User: The target is head decoration protein, with this sequence: MRKNEFECKPDNLIISGQTGFQTINISIESGAFKRGTLMAFVKIDADTNVVTVAQIDPAGEESAKLPYCILVNDIDATDAPKRGVGYASGTFNSRSVILPGAMKVSDVYQACRDIGLFLNYAVPNE

The starting nanobody, numbered sequentially rather than by an antibody scheme, is: AVQLQASGGGFVQPGGSLRLSCAASGFKISLATMGWFRQAPGKEREFVSAINTVFDLTYYADSVKGRFTISRDNSKNTVYLQMNSLRAEDTATYYCAATFSRNFKLESFDYWGQGTQVTVSS

Co-folded model of the target and the binder:
């Protein structure tokens, strides 16, 4: 019988075999961030629907503590704002999501789940 | 063009209630932070309430907490302020405002309605 084998490059953020990922266009105004960084909403351009995001901030006001998307690719906006892509929904390896400081997955788990970002333990496919 | 039309003000006795409406056009309120501010004669415009519609987060000035409730109806593109247990100090012109930012400080609001008068007679 034919075996069903899916070759996947090492990608600890996305849980293999999962579906339901949705992406959105974003902008980052400053700083450099890696793929998997948990991002919070800052503002939206009402004409283009491009959302500006920043890394979630546990010391910020209430909306700065709430997840909005997970960064798809590394972005370096240190010199100027950059456009990028964020995961608006999907299932992610909780150990690979990047959180600031002492923030833990448990601090954001329910808020992420509420918007369709499922932070699950990766199940070995062996 | 962005426009905000506030209505529902009027004359009310202390302890009474009013419901203000802010009908928006030229943008979807689901993209915005919507706010209510008020200004009494001789005073600076002050924050009353805001709703971040992205997260359904509501904010209230301490002077109105427990008495006022902000809400929205996306299908009517309208924000409401239910004002209960009104006091003489609530007398002011009430303005609705919009920003596309999570920041709800007065200076962050780019679009303003004309306002609606609320008068609480003691």
């Amino acid at each position: 019988m034919r075996k069903n084998e899916f070759e996947c490059k090492p990608d600890n953020l996305i849980i293999s075999g999962q579906t339901g990922f949705q992406t959105i266009n974003i902008s980052i105004e400053s700083g450099a961030f890696k793929r998997g960084t948990l991002m919070a909403f800052v503002k939206i351009d009402a004409d283009t629907n491009v959302v500006t995001v920043a890394q979630i901030d546990p010391a910020g006001e209430e909306s700065a503590k709430l997840p909005y998307c997970i960064l798809v690719n590394d972005i370096d906006a240190t010199d100027a704002p950059k456009r990028g892509v964020g995961y608006a929904s999907g299932t992610f390896n909780s150990r690979s999501v990047i959180l600031p400081g002492a923030m833990k997955v448990s601090d954001v788990y329910q808020a992420c789940r509420d918007i369709g970002l499922f932070l699950n333990y990766a199940v070995p496919n062996e | 063009a962005v426009q905000l039309q506030a209505s529902g003000g009027g004359f009310v006795q202390p302890g009474g209630s009013l419901r203000l409406s802010c009908a928006a056009s030229g943008f979807k309120i689901s993209l915005a932070t919507m706010g209510w501010f008020r200004q009494a004669p001789g005073k600076e415009r002050e924050f009353v309430s805001a709703i971040n519609t992205v997260f359904d987060l509501t904010y209230y000035a301490d002077s109105v907490k427990g008495r006022f409730t902000i809400s929205r109806d996306n299908s009517k593109n309208t924000v409401y302020l239910q004002m209960n247990s009104l006091r003489a100090e609530d007398t002011a012109t009430y303005y609705c405002a919009a920003t596309f930012s999570r920041n709800f400080k007065l200076e962050s609001f780019d679009y303003w309605g004309q306002g609606t008068q609320v008068t609480v007679s003691s």

All structures and outcomes here come from comparing computationally predicted interfaces, not from measurements. How does the first candidate, with the binder mutation F100→W, fare?

Reply: F100→W is disfavored by the calculation. In the starting binder, F100 of CDR3 rests against target I44 and A46 and forms a backbone-to-backbone hydrogen bond with I44. With tryptophan, no reliable binding arrangement is predicted. The larger ring may fit poorly where the two backbones approach each other.

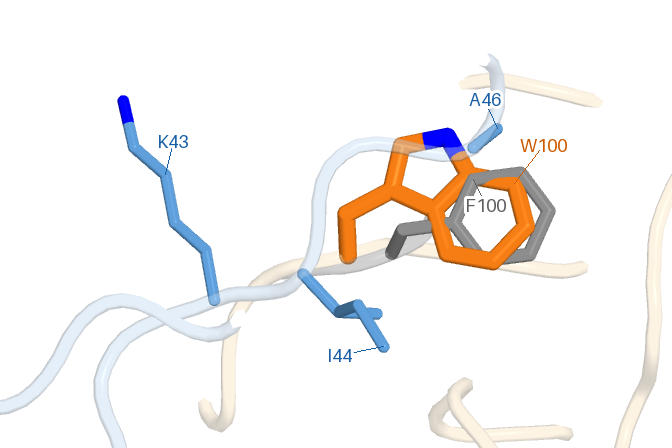
F100→W is shown near target K43, I44 and A46, with the old side chain gray, the new one orange and target residues blue. Only one of the repeated predictions is pictured each time, with dashes for its possible hydrogen bonds; the text goes by what most predictions agree on, which may be fewer bonds.

User: What about a smaller side chain there, F100→V?

Reply: The calculation disfavors F100→V too, and the binder's placement becomes uncertain. Valine is hydrophobic, but it may be too short to cover target I44 and A46 as the phenyl ring does.

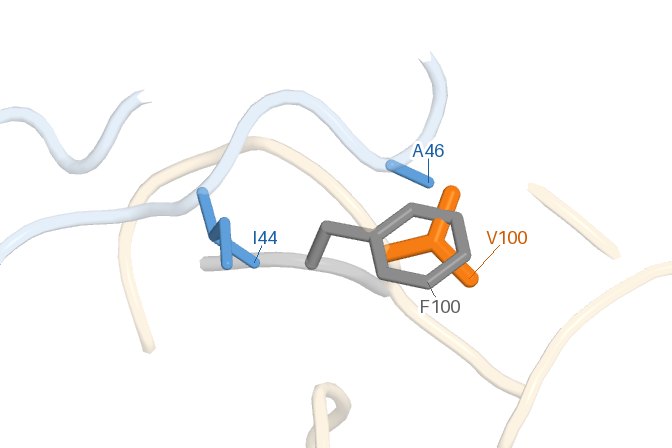
F100→V is overlaid on the starting pose beside target I44 and A46.

User: How does Y59→E in CDR2 compare?

Reply: Y59→E is disfavored, so the starting design remains the current lead. Binder Y59 only grazes target E62 and S63, yet the glutamate variant has no dependable pose. A negative charge near target E61 and E62 could be repelled, and losing the ring may also matter.

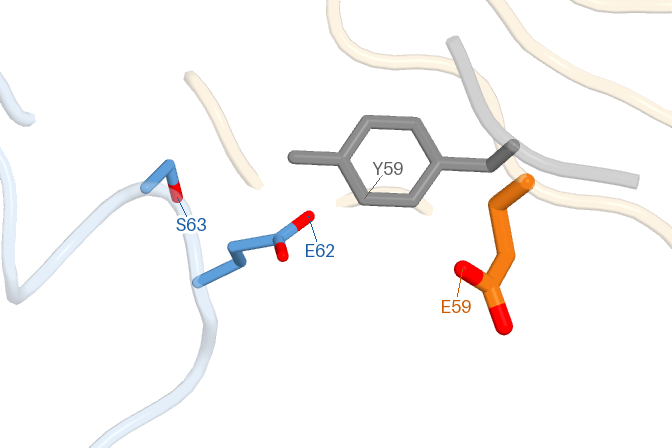
Y59→E is shown with target E62 and S63.

User: What happens with F104→Y in CDR3?

Reply: F104→Y is favored by the calculation and is carried forward in the current lead. Both rings make only glancing contact with target E61, so the direct contacts do not explain the gain. In this design binder Y59 hydrogen bonds to target E61, which may reflect a small adjustment around that acidic loop residue.

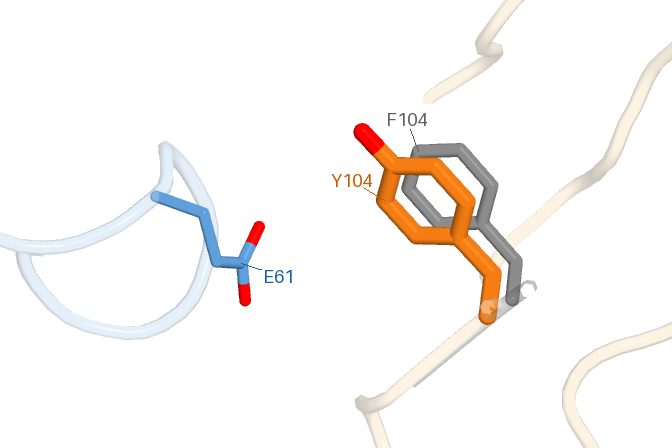
F104→Y appears beside target E61.

User: On that background, what does Y59→W/S101→T do?

Reply: Y59→W/S101→T is strongly disfavored. In the current lead, binder Y59 has its hydrogen bond to target E61, while S101 of CDR3 brushes target V42 and K43. The candidate cannot be placed reliably. Tryptophan lacks the tyrosine hydroxyl, and threonine adds a branch between binder F100 and R102, which both pair with the target backbone. Either mutation could be responsible.

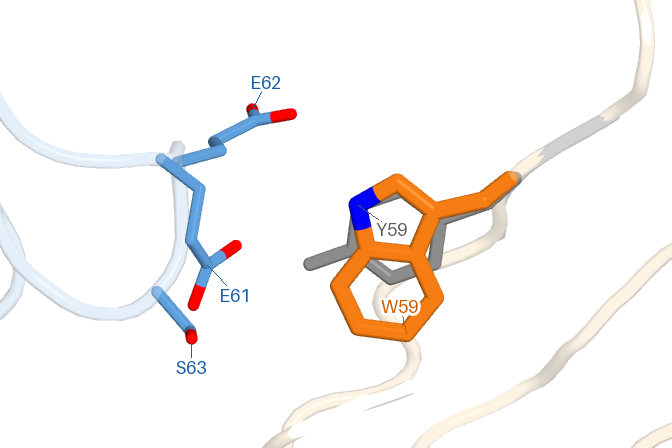
Y59→W is overlaid on the lead's pose near target E61, E62 and S63.

User: And two conservative mutations together, L31→I/R102→K?

Reply: The calculation disfavors L31→I/R102→K by a wide margin. Binder L31, in CDR1, normally leans on target I44. Binder R102, in CDR3, lies against target F41, V42 and A64, hydrogen bonds to the backbone of F41 and pairs its own backbone with that of V42. No trustworthy complex emerges for the candidate. Lysine keeps the charge but lacks arginine's flat guanidinium group and its spread of hydrogen bond donors, though isoleucine's different branching may also contribute.

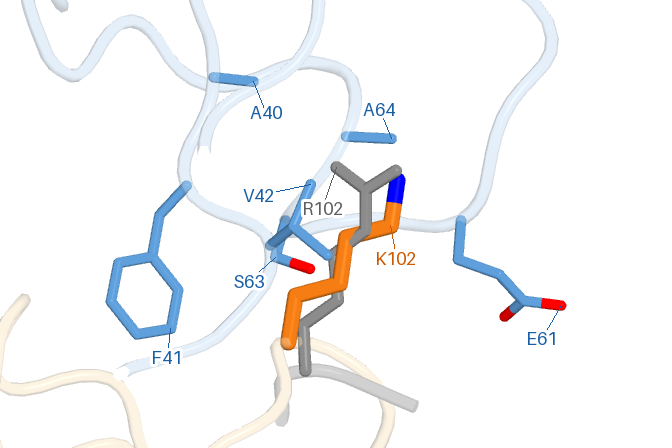
R102→K is shown among target A40, F41, V42, E61, S63 and A64.

User: What does R102→F do by itself?

Reply: R102→F is heavily disfavored, with no settled pose. Phenylalanine offers a flat surface that could in principle meet target F41 and V42, but its side chain cannot donate a hydrogen bond to the F41 backbone. That suggests nonpolar contact alone is insufficient here.

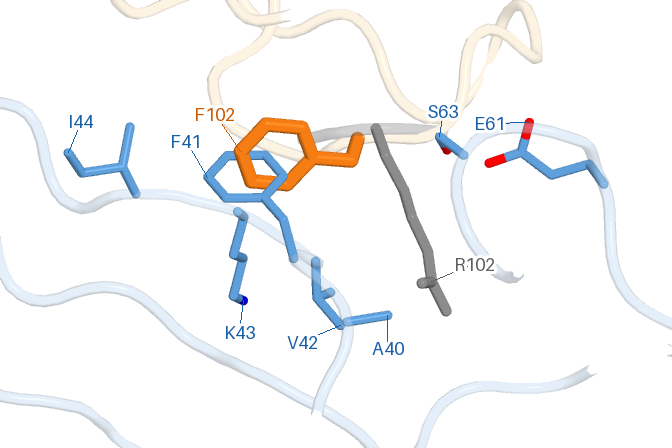
R102→F is superimposed on the lead's pose near target residues including F41, V42 and S63.

User: How about Y59→F/F100→M?

Reply: Y59→F/F100→M is strongly disfavored by the calculation, and its binding geometry is unresolved. Phenylalanine at binder position 59 lacks the hydroxyl for bonding to target E61. Methionine replaces the rigid ring against target I44 and A46 with a flexible chain. Both are plausible costs, but this pair does not separate them.

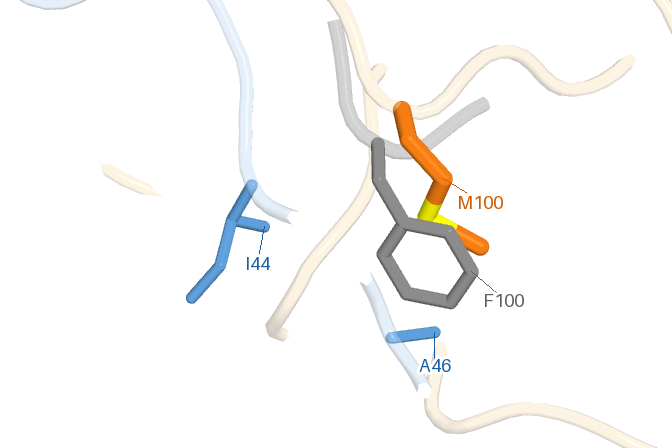
F100→M is drawn with target I44 and A46.

User: What comes of T53→G/F55→I, both in CDR2?

Reply: The calculation strongly favors T53→G/F55→I, and both mutations join F104→Y in the current lead. Binder position 53 has no persistent target contact before or after. At position 55, phenylalanine sits against target F41, S63 and L66, whereas isoleucine keeps F41 and S63 and meets Y68 in place of L66. Neighboring binder V54 also gains contact with target Y68 relative to the previous lead.

The more compact isoleucine may let the loop settle against the two aromatic strand residues, and glycine may supply the backbone freedom to do so. Since the mutations arrive together, neither can take the credit alone.

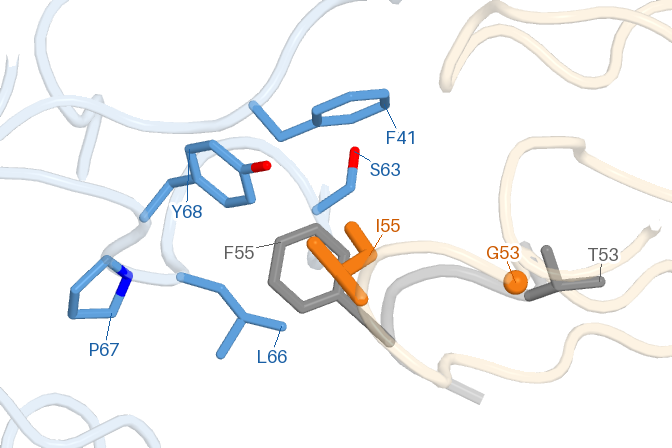
T53→G/F55→I is shown with target F41, S63, L66, P67 and Y68.

User: With that CDR2 in place, how does R102→Q fare?

Reply: R102→Q is sharply disfavored. In the current lead, binder R102 contacts target F41, V42, S63 and A64 and keeps both hydrogen bonds to the target backbone. The glutamine candidate has no credible placement. Its amide can donate hydrogen bonds, but the shorter, neutral side chain probably cannot reproduce arginine's reach and geometry.

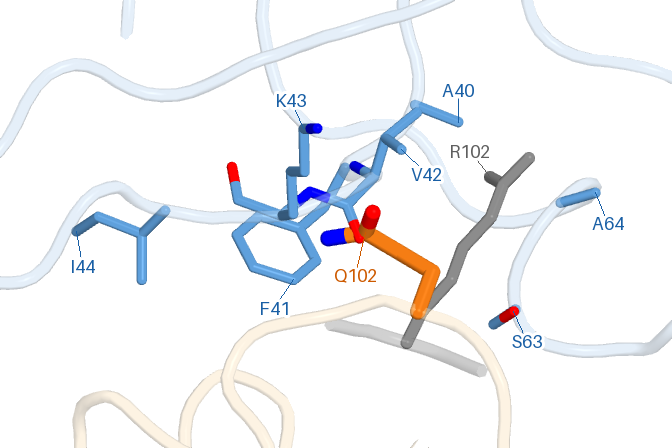
R102→Q is overlaid on the lead's pose near target residues including F41, V42, S63 and A64.

User: What is the effect of L57→G/R102→E?

Reply: L57→G/R102→E is disfavored by a large margin, leaving the complex poorly defined. Binder L57, in CDR2, nestles against target E62, S63 and L66, and glycine removes that side chain entirely. Glutamate at binder position 102 gives up the side-chain donors and brings negative charge toward the target's acidic E61 and E62. Either change could account for the result.

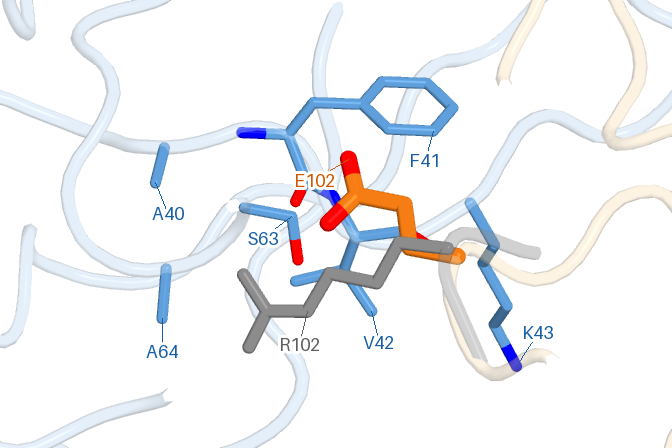
R102→E is placed on the lead's pose beside target A40, F41, V42, K43, S63 and A64.

User: And an aliphatic replacement, R102→L?

Reply: The calculation strongly disfavors R102→L and gives it no reliable pose. Leucine might mimic the nonpolar stem of arginine against target F41 and V42, but it has no polar tip to bond with the backbone.

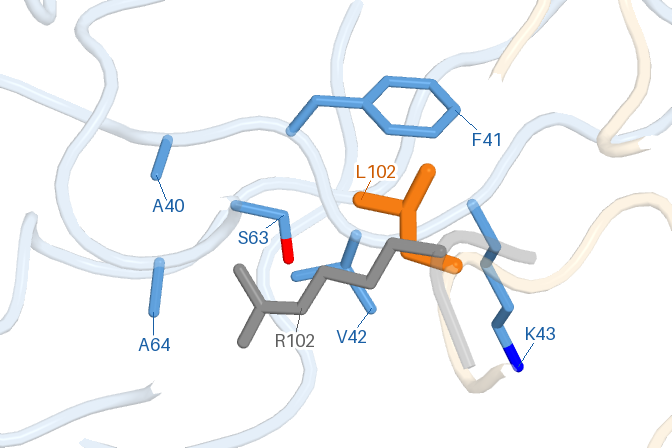
R102→L is overlaid on the lead's pose with target residues including F41, V42 and A64.

User: What about R102→W?

Reply: R102→W is also heavily disfavored, and where this candidate would sit is unclear. Tryptophan is large and flat and carries one donor, but its rigid ring probably cannot present that donor to the target F41 backbone as arginine's flexible chain can.

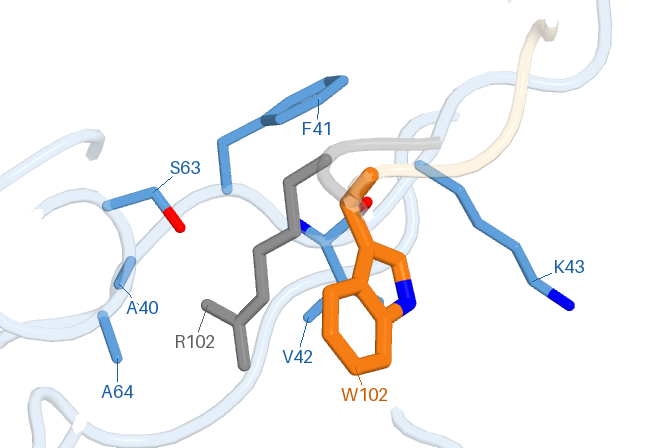
R102→W is superimposed on the lead's pose near target residues including F41, V42 and S63.

User: How does I55→Q/S101→V compare with the current lead?

Reply: I55→Q/S101→V is strongly disfavored, with no convincing arrangement on the target. Glutamine puts a polar amide where binder I55 meets target F41, S63 and Y68, a largely aromatic patch. Valine adds branching where binder S101 only skims target V42 and K43. Poorer hydrophobic packing is a reasonable guess, but a disturbed CDR3 is also possible.

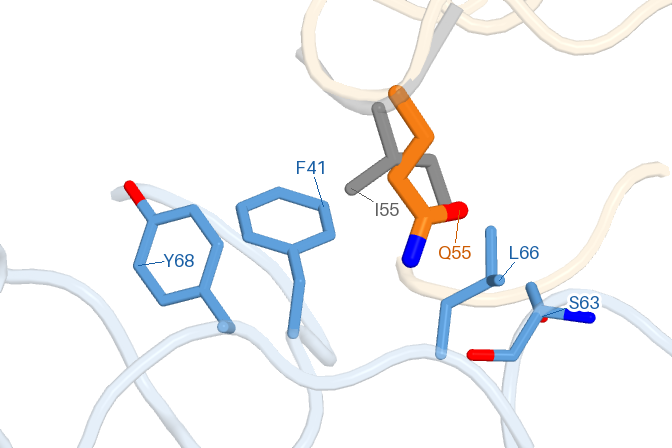
I55→Q is overlaid on the lead's pose beside target F41, S63, L66 and Y68.

User: What does I55→S/L57→Y do?

Reply: The calculation heavily disfavors I55→S/L57→Y. In the current lead, binder I55 and L57 together cover target F41, E62, S63, L66 and Y68. The candidate is modelled in a different pose, with its S55 lightly touching target Q22, A88, S89 and I115, and its Y57 lying on target G116 and F118. Shrinking one hydrophobic side chain while enlarging the other may spoil the fit to the original patch.

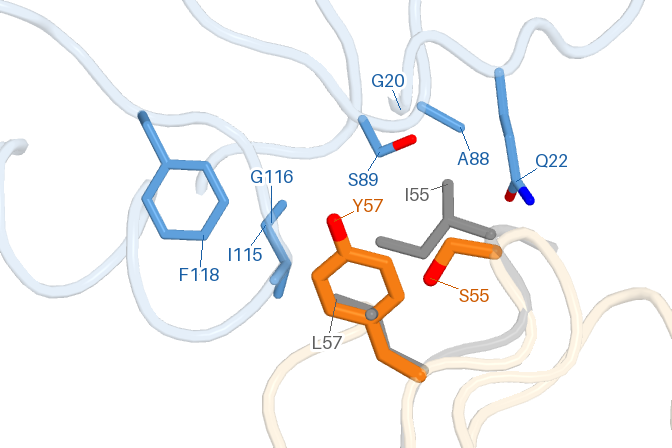
I55→S/L57→Y is shown with target G20, Q22, A88, S89, I115, G116 and F118.

User: What happens with L31→F/F100→Y?

Reply: L31→F/F100→Y is disfavored by a wide margin and yields no dependable complex. Binder L31 and F100 both rest on target I44, and F100 also reaches target A46. Enlarging both could crowd this shared spot, or the new hydroxyl could be poorly accommodated. The individual effects are unknown.

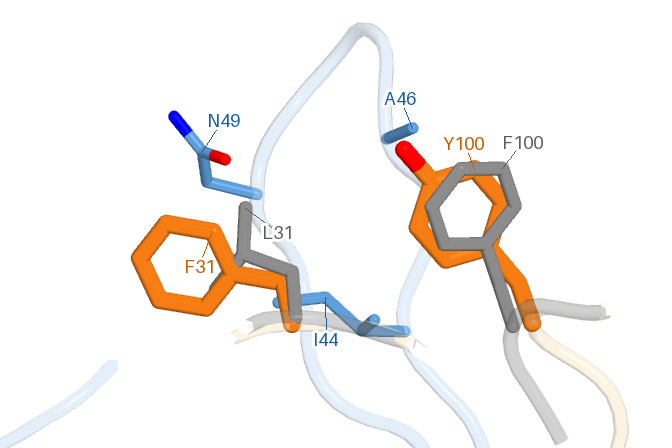
L31→F/F100→Y is laid onto the lead's pose near target I44, A46 and N49.

User: How about L57→F alone?

Reply: L57→F is strongly disfavored by the calculation. The ring retains leucine's contacts with target E62 and L66 but loses S63. Elsewhere, binder S101 gains contact with target K43, while binder Y59 loses its hydrogen bond to target E61. The bulkier side chain seems to shift the interface at a cost that the new contact does not repay.

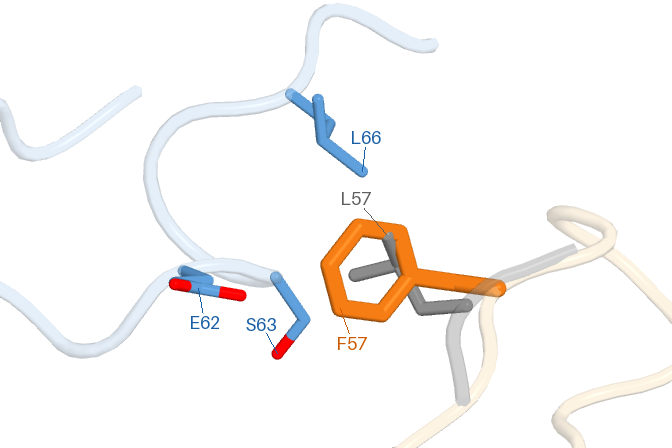
L57→F appears with target E62, S63 and L66.

User: And F100→V, this time on the current lead?

Reply: F100→V is heavily disfavored here. Binder F100 still covers target I44 and A46 and pairs with the I44 backbone, whereas the valine candidate again lacks a well-defined pose. The mutations carried forward apparently do not make the ring dispensable.

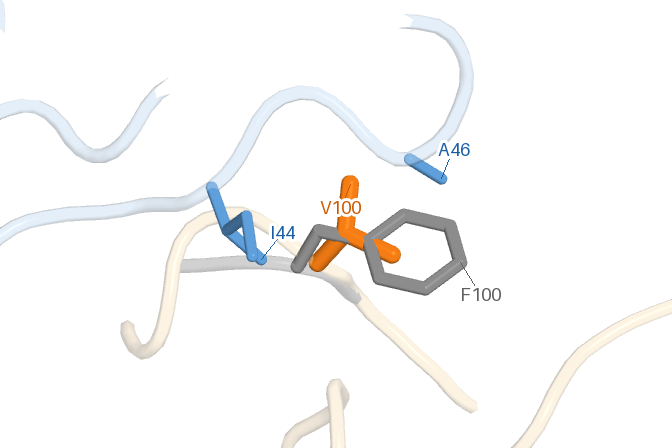
F100→V is overlaid on the lead's pose beside target I44 and A46.

User: Which design ranks best overall, and what does this target want from a binder?

Reply: The best design carries T53→G/F55→I/F104→Y. It is strongly favored over the start, and its interface is predicted with confidence. Its sequence is: AVQLQASGGGFVQPGGSLRLSCAASGFKISLATMGWFRQAPGKEREFVSAINGVIDLTYYADSVKGRFTISRDNSKNTVYLQMNSLRAEDTATYYCAATFSRNYKLESFDYWGQGTQVTVSS

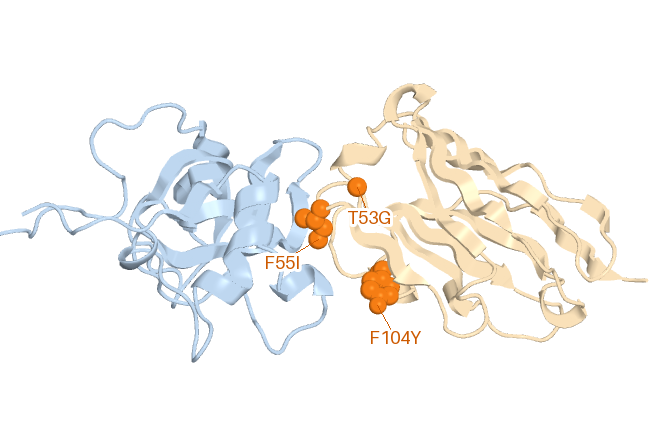
The whole complex shows the target in pale blue and the binder in pale orange, with side chains that differ from the start as orange spheres.

The predictions favor a CDR3 that pairs with the target strand at V42 and I44. They prefer arginine at binder position 102, bonding to the target F41 backbone, and phenylalanine at 100, covering target I44 and A46, with binder L31 also resting on I44. Tyrosine is preferred to phenylalanine at binder position 104, despite little direct contact.

In CDR2, they favor medium or small aliphatic side chains: V54 and I55 against target F41 and Y68, accompanied by glycine at binder position 53, and L57 against target E62, S63 and L66. Binder Y59 supplies a hydrogen bond to target E61.

The predictions argue against replacing binder R102 or F100, putting an aromatic ring at position 57, or placing glutamate at 59. Polar residues at binder position 55, branched ones at 101 and replacements for L31 also look risky, though that evidence comes only from paired mutations.